The starting design was a nanobody modelled against a PqqD family chaperone of lasso peptide biosynthesis from Streptomyces.

Target sequence: MTMTLRPGVVTADTEYGMALLDQNSGEYFTLNPTAALIVRTLLDGTSRQQAVTTLTDRYDVTAEQVQEDITRILQELHAARLLAA

Starting nanobody: QVQLVESGGGLVQAGGSLRLSCAASGRTESIQLMGWFRQAPGKEREIVGAILARDDRTYYADSVRGRVTISRDYAQNTVYLQMNSLKPEDTAVYYCAAYVPPRGSGYSLRKFDLYWGQGTQVTVSS

Here is the predicted structure of the unmutated complex.
Amino acid sequence: MTMTLRPGVVTADTEYGMALLDQNSGEYFTLNPTAALIVRTLLDGTSRQQAVTTLTDRYDVTAEQVQEDITRILQELHAARLLAA
Amino acid sequence: QVQLVESGGGLVQAGGSLRLSCAASGRTESIQLMGWFRQAPGKEREIVGAILARDDRTYYADSVRGRVTISRDYAQNTVYLQMNSLKPEDTAVYYCAAYVPPRGSGYSLRKFDLYWGQGTQVTVSS
Repeated sequence: MTMTLRPGVVTADTEYGMALLDQNSGEYFTLNPTAALIVRTLLDGTSRQQAVTTLTDRYDVTAEQVQEDITRILQELHAARLLAA
Repeated sequence: QVQLVESGGGLVQAGGSLRLSCAASGRTESIQLMGWFRQAPGKEREIVGAILARDDRTYYADSVRGRVTISRDYAQNTVYLQMNSLKPEDTAVYYCAAYVPPRGSGYSLRKFDLYWGQGTQVTVSS
């Protein structure tokens, strides 16, 4: 499964994470550093399982922690209507 | 806790220029982004552009790209929207907005609070 943002959502990498501006609503969001890493990985077209492997191989985190973070971040992005249908 | 006052609107001929100002007061140190929006009659409010408080990086909507410039005066907490080559379709009420981080922490995704000015009318005659 590939995560895709809604058309009109503009992103920018920041020193502390990622900023998102929804051009449709004018709403502005930031992702904390952990969330930004996960979102970048998923936007690169990787599966959830590949994202878990990539992050656990590269950073000092457990697979369980990554899975929980992915679930929470996807729920937050969905609730904010930032994900494509 | 943030108050915004727009000024500089008015009637201008097509092809002309106009500079809007937005003076911010209150807890202005909390503002991380300033934006300009507009709402034409019968249309939804749309973003025109924005400027980051930290490094003055700007964003412009495609509909106005190349015709507008957003700048800041730090000493007066004022943001400007310079509009050139104005067209009748630029006729709208223009609003200044300030983006302030919400209180608290712990969320992975944080939605910023928006503070709005009352707007200033820009009318471009043909």

The nanobody's CDR3 loop lay along a target strand, with Ser108, Arg110 and Phe112 making backbone hydrogen bonds to target Asn32, Thr30 and Tyr28. Its Leu109 sat between that strand and a helix, while CDR1, CDR2 and framework residues touched the surface nearby. Numbering is sequential along each chain and follows no antibody scheme. Every structure and binding outcome here was computed, not measured.

## Variant 1: position 111

The first variant had glutamate in place of Lys111, which had rested against target Phe29 and formed a salt bridge with Glu27. The calculation strongly disfavored it and gave no reliable complex. Putting an acid beside target Glu27 probably turned attraction into repulsion. The starting design remained the template, the best design so far on which each variant was built.

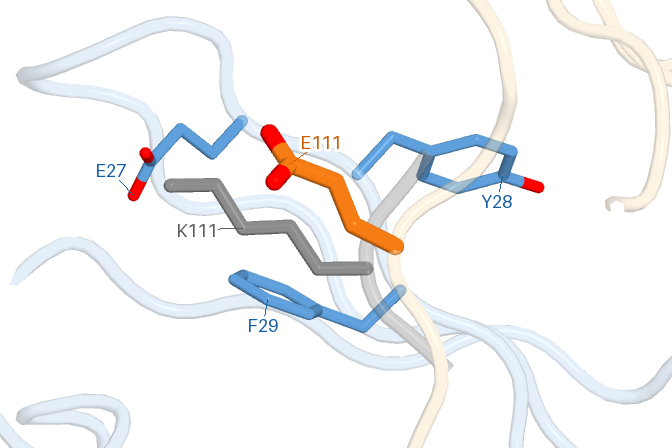
Glutamate in place of Lys111, with the old side chain gray, the new one orange, and target Glu27, Tyr28 and Phe29 blue. In every panel, a dashed line is a polar contact in that particular model; the description keeps to bonds found in a majority of the models.

## Variant 2: positions 99, 110 and 112

Next came arginine in place of Tyr99, serine in place of Arg110 and leucine in place of Phe112. Both aromatic residues had leaned on target Tyr28, and Arg110 had paired with the Thr30 backbone. The modelled interaction became much weaker, with no dependable placement of the nanobody. Losing both rings may have mattered, though no substitution was isolated.

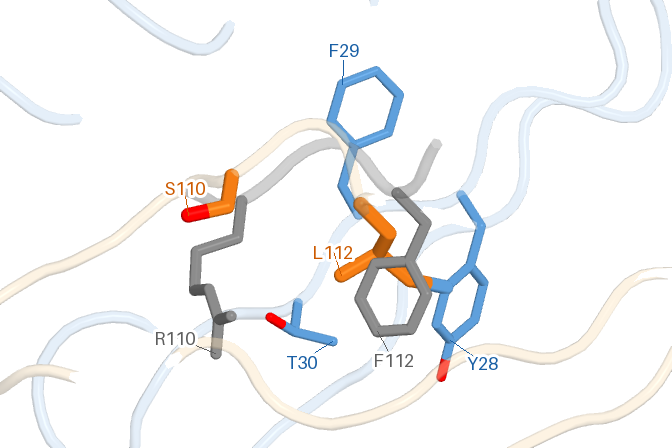
Leucine in place of Phe112 and serine in place of Arg110, beside target Tyr28, Phe29 and Thr30.

## Variant 3: position 112

Isoleucine in place of Phe112 removed a ring that lay against target Tyr28 and Thr30. This was predicted to diminish binding sharply, and the structure became uncertain. Hydrophobicity alone was apparently not enough: a short, branched side chain may be unable to cover the surface that a flat ring does.

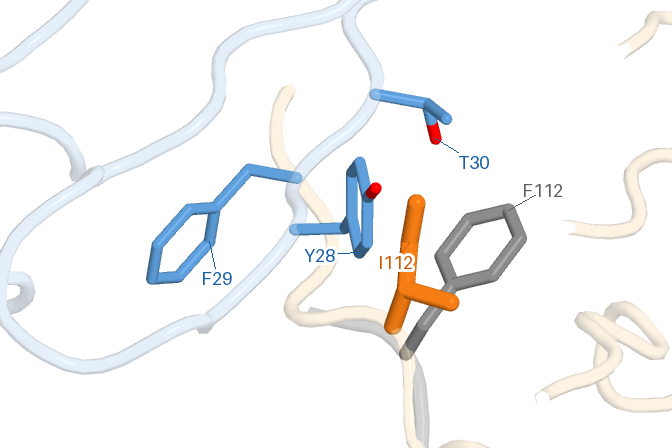
Isoleucine in place of Phe112, near target Tyr28, Phe29 and Thr30.

## Variant 4: positions 33, 108 and 109

This variant put tyrosine in place of Leu33, lysine in place of Ser108 and tyrosine in place of Leu109. Leu33 had touched target Tyr28, Ser108 had bonded to Asn32 and Glu76, and Leu109 had nestled among Phe29, Leu31, Glu76, Leu77 and Leu82. The set was heavily disfavored and yielded no trustworthy structure. Lysine near target Arg72, or a hydroxyl in the greasy pocket, could have been responsible.

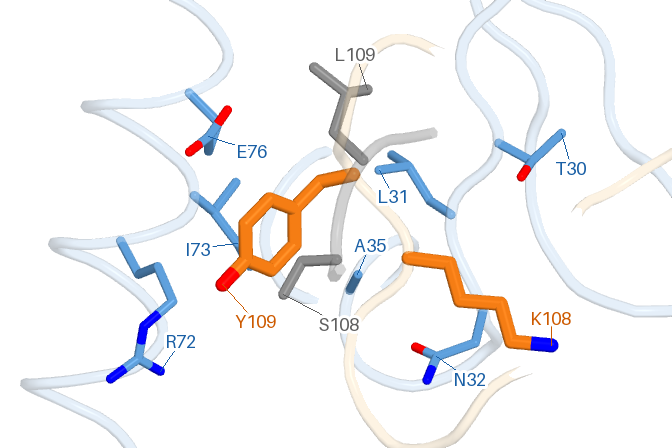
Tyrosine in place of Leu109 and lysine in place of Ser108, with target Leu31, Asn32, Arg72 and Glu76.

## Variant 5: positions 54, 109 and 111

Tyrosine in place of Arg54 and arginine in place of Lys111 altered the salt-bridge partners of target Glu15 and Glu27, while asparagine went in place of the pocket residue Leu109. Predicted binding fell steeply, and no clear arrangement emerged. Burying a polar amide is a plausible cause, though the other substitutions may have contributed.

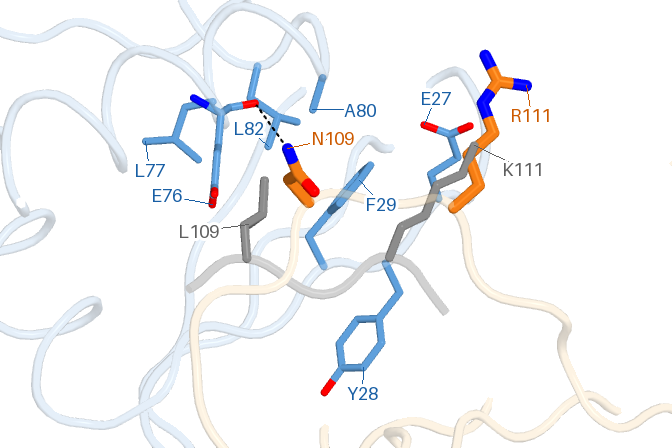
Asparagine in place of Leu109 and arginine in place of Lys111, with target Glu27, Phe29, Leu77 and Leu82.

## Variant 6: positions 33, 108 and 110

Methionine went in place of Leu33, a neighbor of target Tyr28, with aspartate in place of Ser108 and isoleucine in place of Arg110, the backbone partners of target Asn32 and Thr30. The calculation favored this variant, and it became the template.

Met33 and Ile110 kept the old contacts. Asp108 added a salt bridge to target Arg72, another hydrogen bond to Asn32 and contacts with Ala35 and Ile73. These gains may have outweighed its closeness to the like-charged Glu76, but the credit belongs to the set.

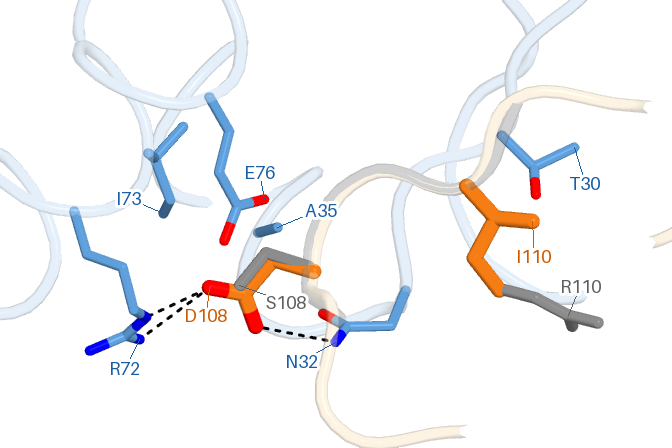
Aspartate in place of Ser108 and isoleucine in place of Arg110, with target Thr30, Asn32, Arg72 and Glu76.

## Variant 7: position 112

Asparagine in place of Phe112 set a small amide where the ring had met target Tyr28 and Thr30. The modelled interaction got far weaker. Asn112 kept the backbone bond and contact with Tyr28 but lost Thr30, and new contacts from binder Gln32 to target Tyr16 and binder Met33 to target Leu21 did not compensate. As with isoleucine, the broad ring seemed to be missed.

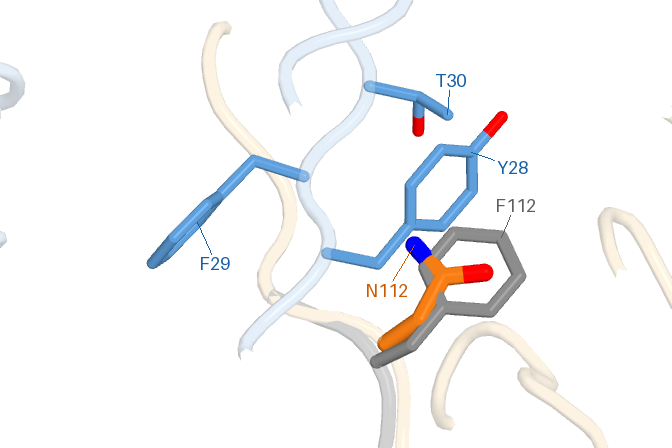
Asparagine in place of Phe112, beside target Tyr28, Phe29 and Thr30.

## Variant 8: positions 59, 109 and 111

Here leucine stood in place of Tyr59, which had hydrogen-bonded to target Gln23, and glutamate in place of both Leu109 in the pocket and Lys111 beside target Glu27. The result was strongly disfavored, with no credible complex. The charge reversal at 111 had already been costly alone, and burying an acid at 109 probably added to the penalty.

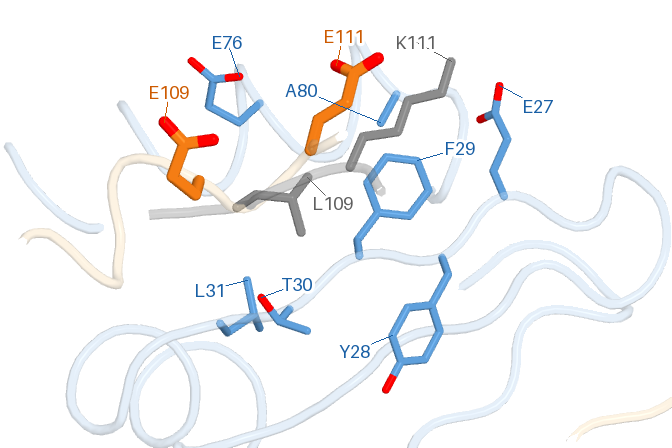
Glutamate in place of both Leu109 and Lys111, with target Glu27, Phe29, Leu31 and Glu76.

## Variant 9: position 114

Arginine in place of Leu114 lengthened a side chain that had only grazed target Gly26. It was predicted to boost binding greatly and was carried into the template. Arg114 rested against Gly26 and hydrogen-bonded to the target backbone at Ser25 and Gly26, probably because its long reach and many donors suit a loop's exposed carbonyls. Binder Leu52, Asp108 and Phe112 also gained contacts with target Tyr28, Asn32 and Phe29, respectively.

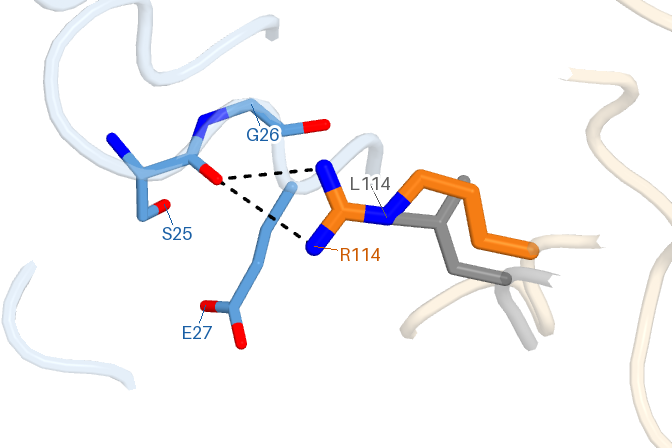
Arginine in place of Leu114, near target Ser25, Gly26 and Glu27.

## Variant 10: positions 54, 99 and 110

This variant carried tyrosine in place of Arg54, arginine in place of Tyr99 and valine in place of Ile110. On the target, Arg54 had engaged Glu15 and Tyr16, Tyr99 had met Gly26 and Tyr28, and Ile110 had paired with Thr30. Modelled binding weakened greatly, leaving the geometry unresolved. Arginine at 99 was shared with variant 2, making it a suspect, although it was never tested alone.

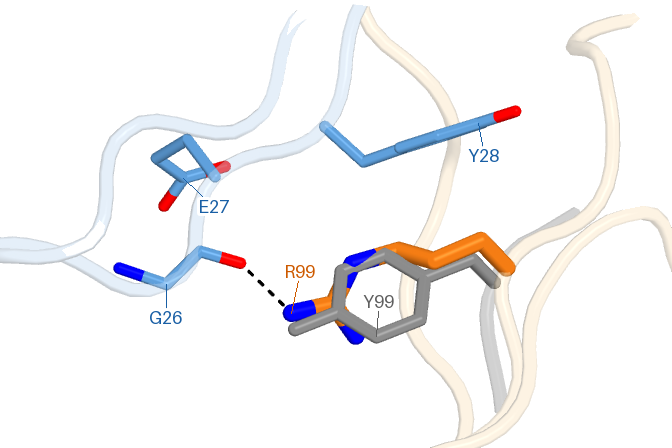
Arginine in place of Tyr99, with target Gly26, Glu27 and Tyr28.

## Variant 11: position 52

Proline went in place of Leu52, which had touched target Tyr28. Predicted binding was essentially unchanged, and the template kept leucine. Pro52 made no steady contact with the target, suggesting that the leucine contact had contributed little.

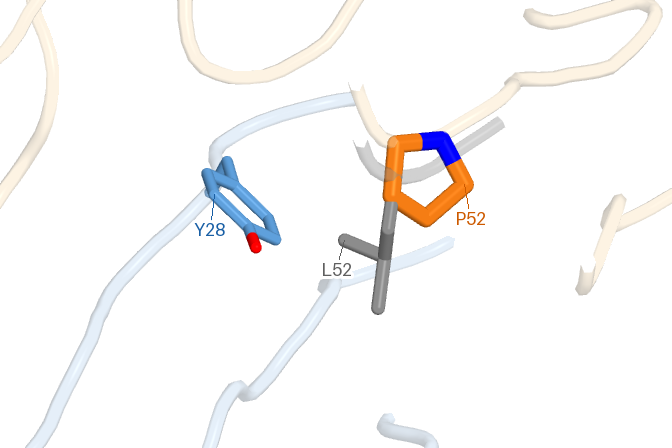
Proline in place of Leu52, near target Tyr28.

## Variant 12: positions 32, 107 and 109

Aspartate in place of Gln32 came with glycine in place of Tyr107 and phenylalanine in place of Leu109. Gln32 had lacked a steady partner, Tyr107 had leaned on target Glu76, and Leu109 had occupied the pocket. The modelled interaction got stronger, and all three entered the template.

Phe109 kept the pocket's side-chain contacts and also reached target Ala80, Asp32 hydrogen-bonded to target Tyr28, and Gly107 just brushed Asn32. Binder Leu52 gained target Ala19, while Arg54 lost its salt bridge and Asp108 its extra bond to Asn32. A fuller pocket and the new bond to Tyr28 may both have helped, but their effects cannot be separated.

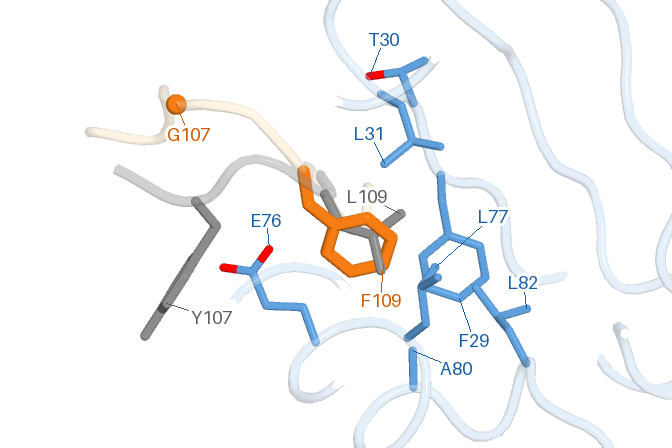
Phenylalanine in place of Leu109 and glycine in place of Tyr107, with target Phe29, Leu31, Glu76, Leu77, Ala80 and Leu82.

## Variant 13: position 114

Histidine in place of Arg114 changed the residue that bonded to target Ser25 and Gly26. The calculation disfavored it. His114 lay against target Glu27 without those bonds, and binder Asp32 lost target Tyr28 as other contacts shifted. Histidine was probably too short to bond with the loop as arginine had.

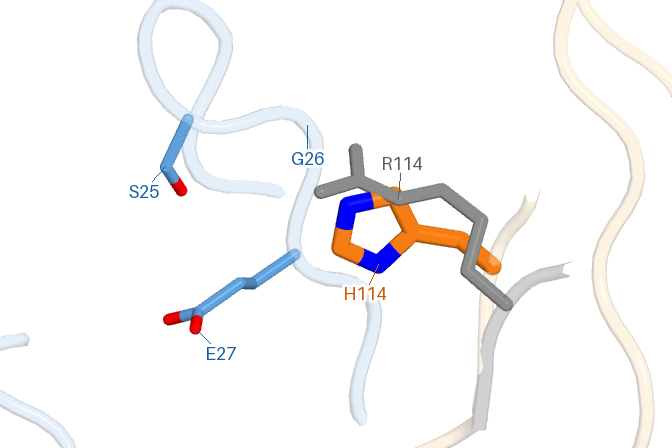
Histidine in place of Arg114, beside target Ser25, Gly26 and Glu27.

## Variant 14: position 99

Glutamate was tried in place of Tyr99, which had bonded to the backbone of target Gly26 and rested on Tyr28. A large loss of binding was predicted, and the nanobody could not be placed reliably. Glutamate offers neither a ring nor a hydroxyl, and nearby target Glu27 may have repelled it.

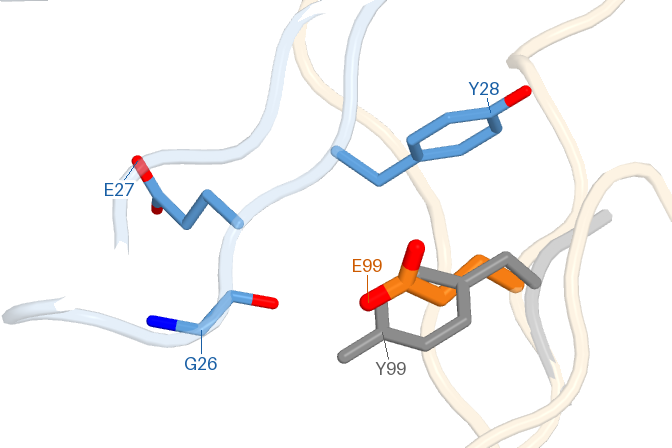
Glutamate in place of Tyr99, laid onto the earlier design's pose beside target Gly26, Glu27 and Tyr28.

## Variant 15: position 108

Tyrosine in place of Asp108 removed an acid that paired with target Arg72 but also sat near Glu76. The modelled interaction held about level, so aspartate stayed. Tyr108 kept the backbone bond to target Asn32 and lay against Ala35, Ile73 and Glu76. Added packing and relief from repulsion may have balanced the lost salt bridge.

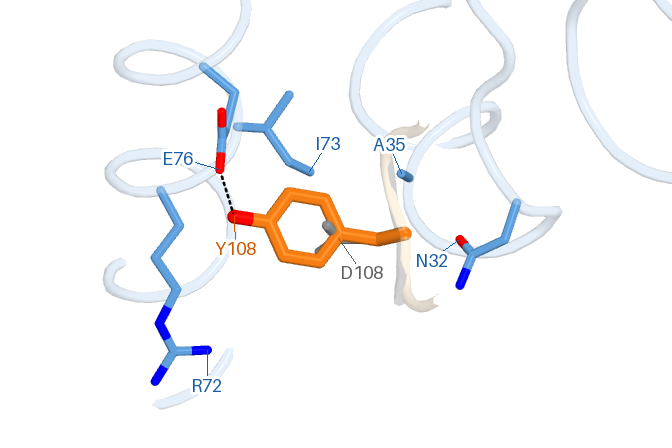
Tyrosine in place of Asp108, with target Asn32, Ala35, Arg72, Ile73 and Glu76.

## Variant 16: positions 59, 108 and 109

Phenylalanine went in place of Tyr59, serine in place of Asp108 and glutamate in place of Phe109. Tyr59 had touched target Val10 and Gln23, Asp108 had bridged to Arg72, and Phe109 had filled the pocket. The calculation disfavored this by a wide margin and settled on no structure. A charge in the hydrophobic pocket is the likeliest cause, though it was not isolated.

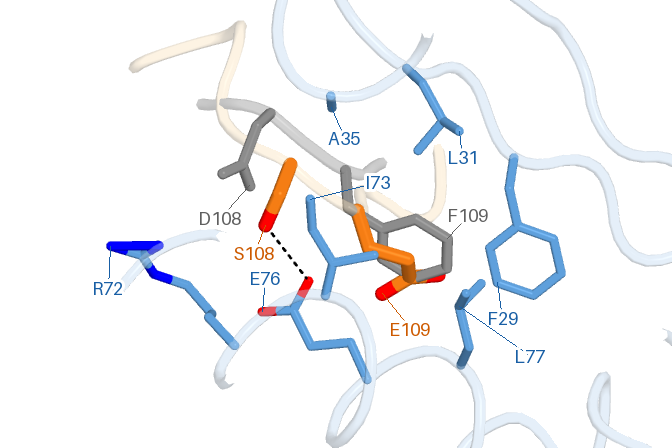
Serine in place of Asp108 and glutamate in place of Phe109, with target Phe29, Leu31, Arg72, Glu76 and Leu77.

## Variant 17: positions 54, 108 and 111

Phenylalanine in place of Arg54, tryptophan in place of Asp108 and asparagine in place of Lys111 changed a contact with target Tyr16 and the salt bridges to Arg72 and Glu27. Together they were predicted to diminish binding. Phe54 touched target Glu15, Trp108 spread over Ala35, Asp69, Arg72 and Ile73, and Asn111 kept only Phe29, while binder Phe109 lost target Leu77. The new packing apparently could not repay the loss of both salt bridges.

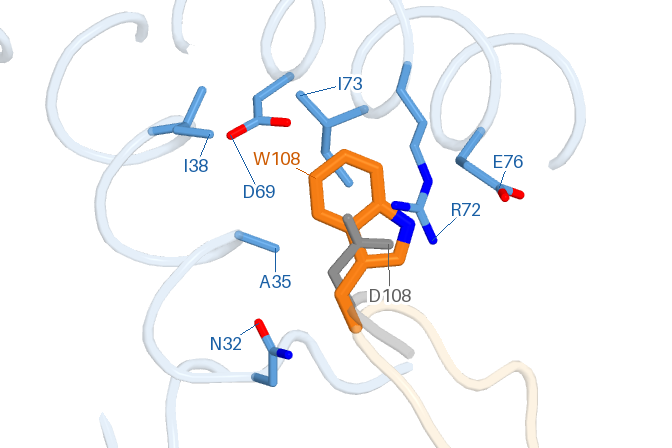
Tryptophan in place of Asp108, with target Asn32, Ala35, Asp69, Arg72 and Ile73.

## The resulting design

Variant 12 was the best overall, with far stronger predicted binding than the start. It carried Asp32, Met33, Gly107, Asp108, Phe109, Ile110 and Arg114.

Final nanobody: QVQLVESGGGLVQAGGSLRLSCAASGRTESIDMMGWFRQAPGKEREIVGAILARDDRTYYADSVRGRVTISRDYAQNTVYLQMNSLKPEDTAVYYCAAYVPPRGSGGDFIKFDRYWGQGTQVTVSS

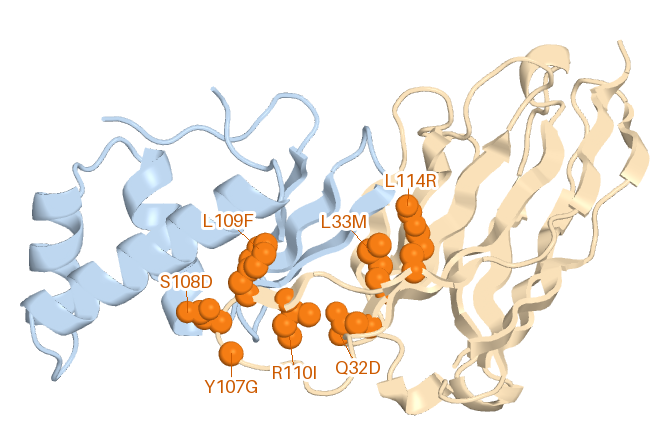
The whole final complex, with the target pale blue, the binder pale orange and side chains that differ from the start as orange spheres.

The predictions favor a binder whose CDR3 pairs with the target backbone from Tyr28 to Asn32 and anchors itself with side chains. They favor phenylalanine at 112 and tyrosine at 99 against target Tyr28, lysine at 111 opposite Glu27, and arginine at 114 reaching the backbone of Ser25 and Gly26. Position 109 appears to need a nonpolar residue, leucine or phenylalanine, for the pocket between strand and helix.

There is more freedom at 108, where aspartate and tyrosine fared alike, and at 52, which tolerated proline. The calculations argue against acids at 99 or 111, losing the ring at 112 and shortening 114. Polar or charged residues at 109 also look best avoided, although they were only tried alongside other substitutions.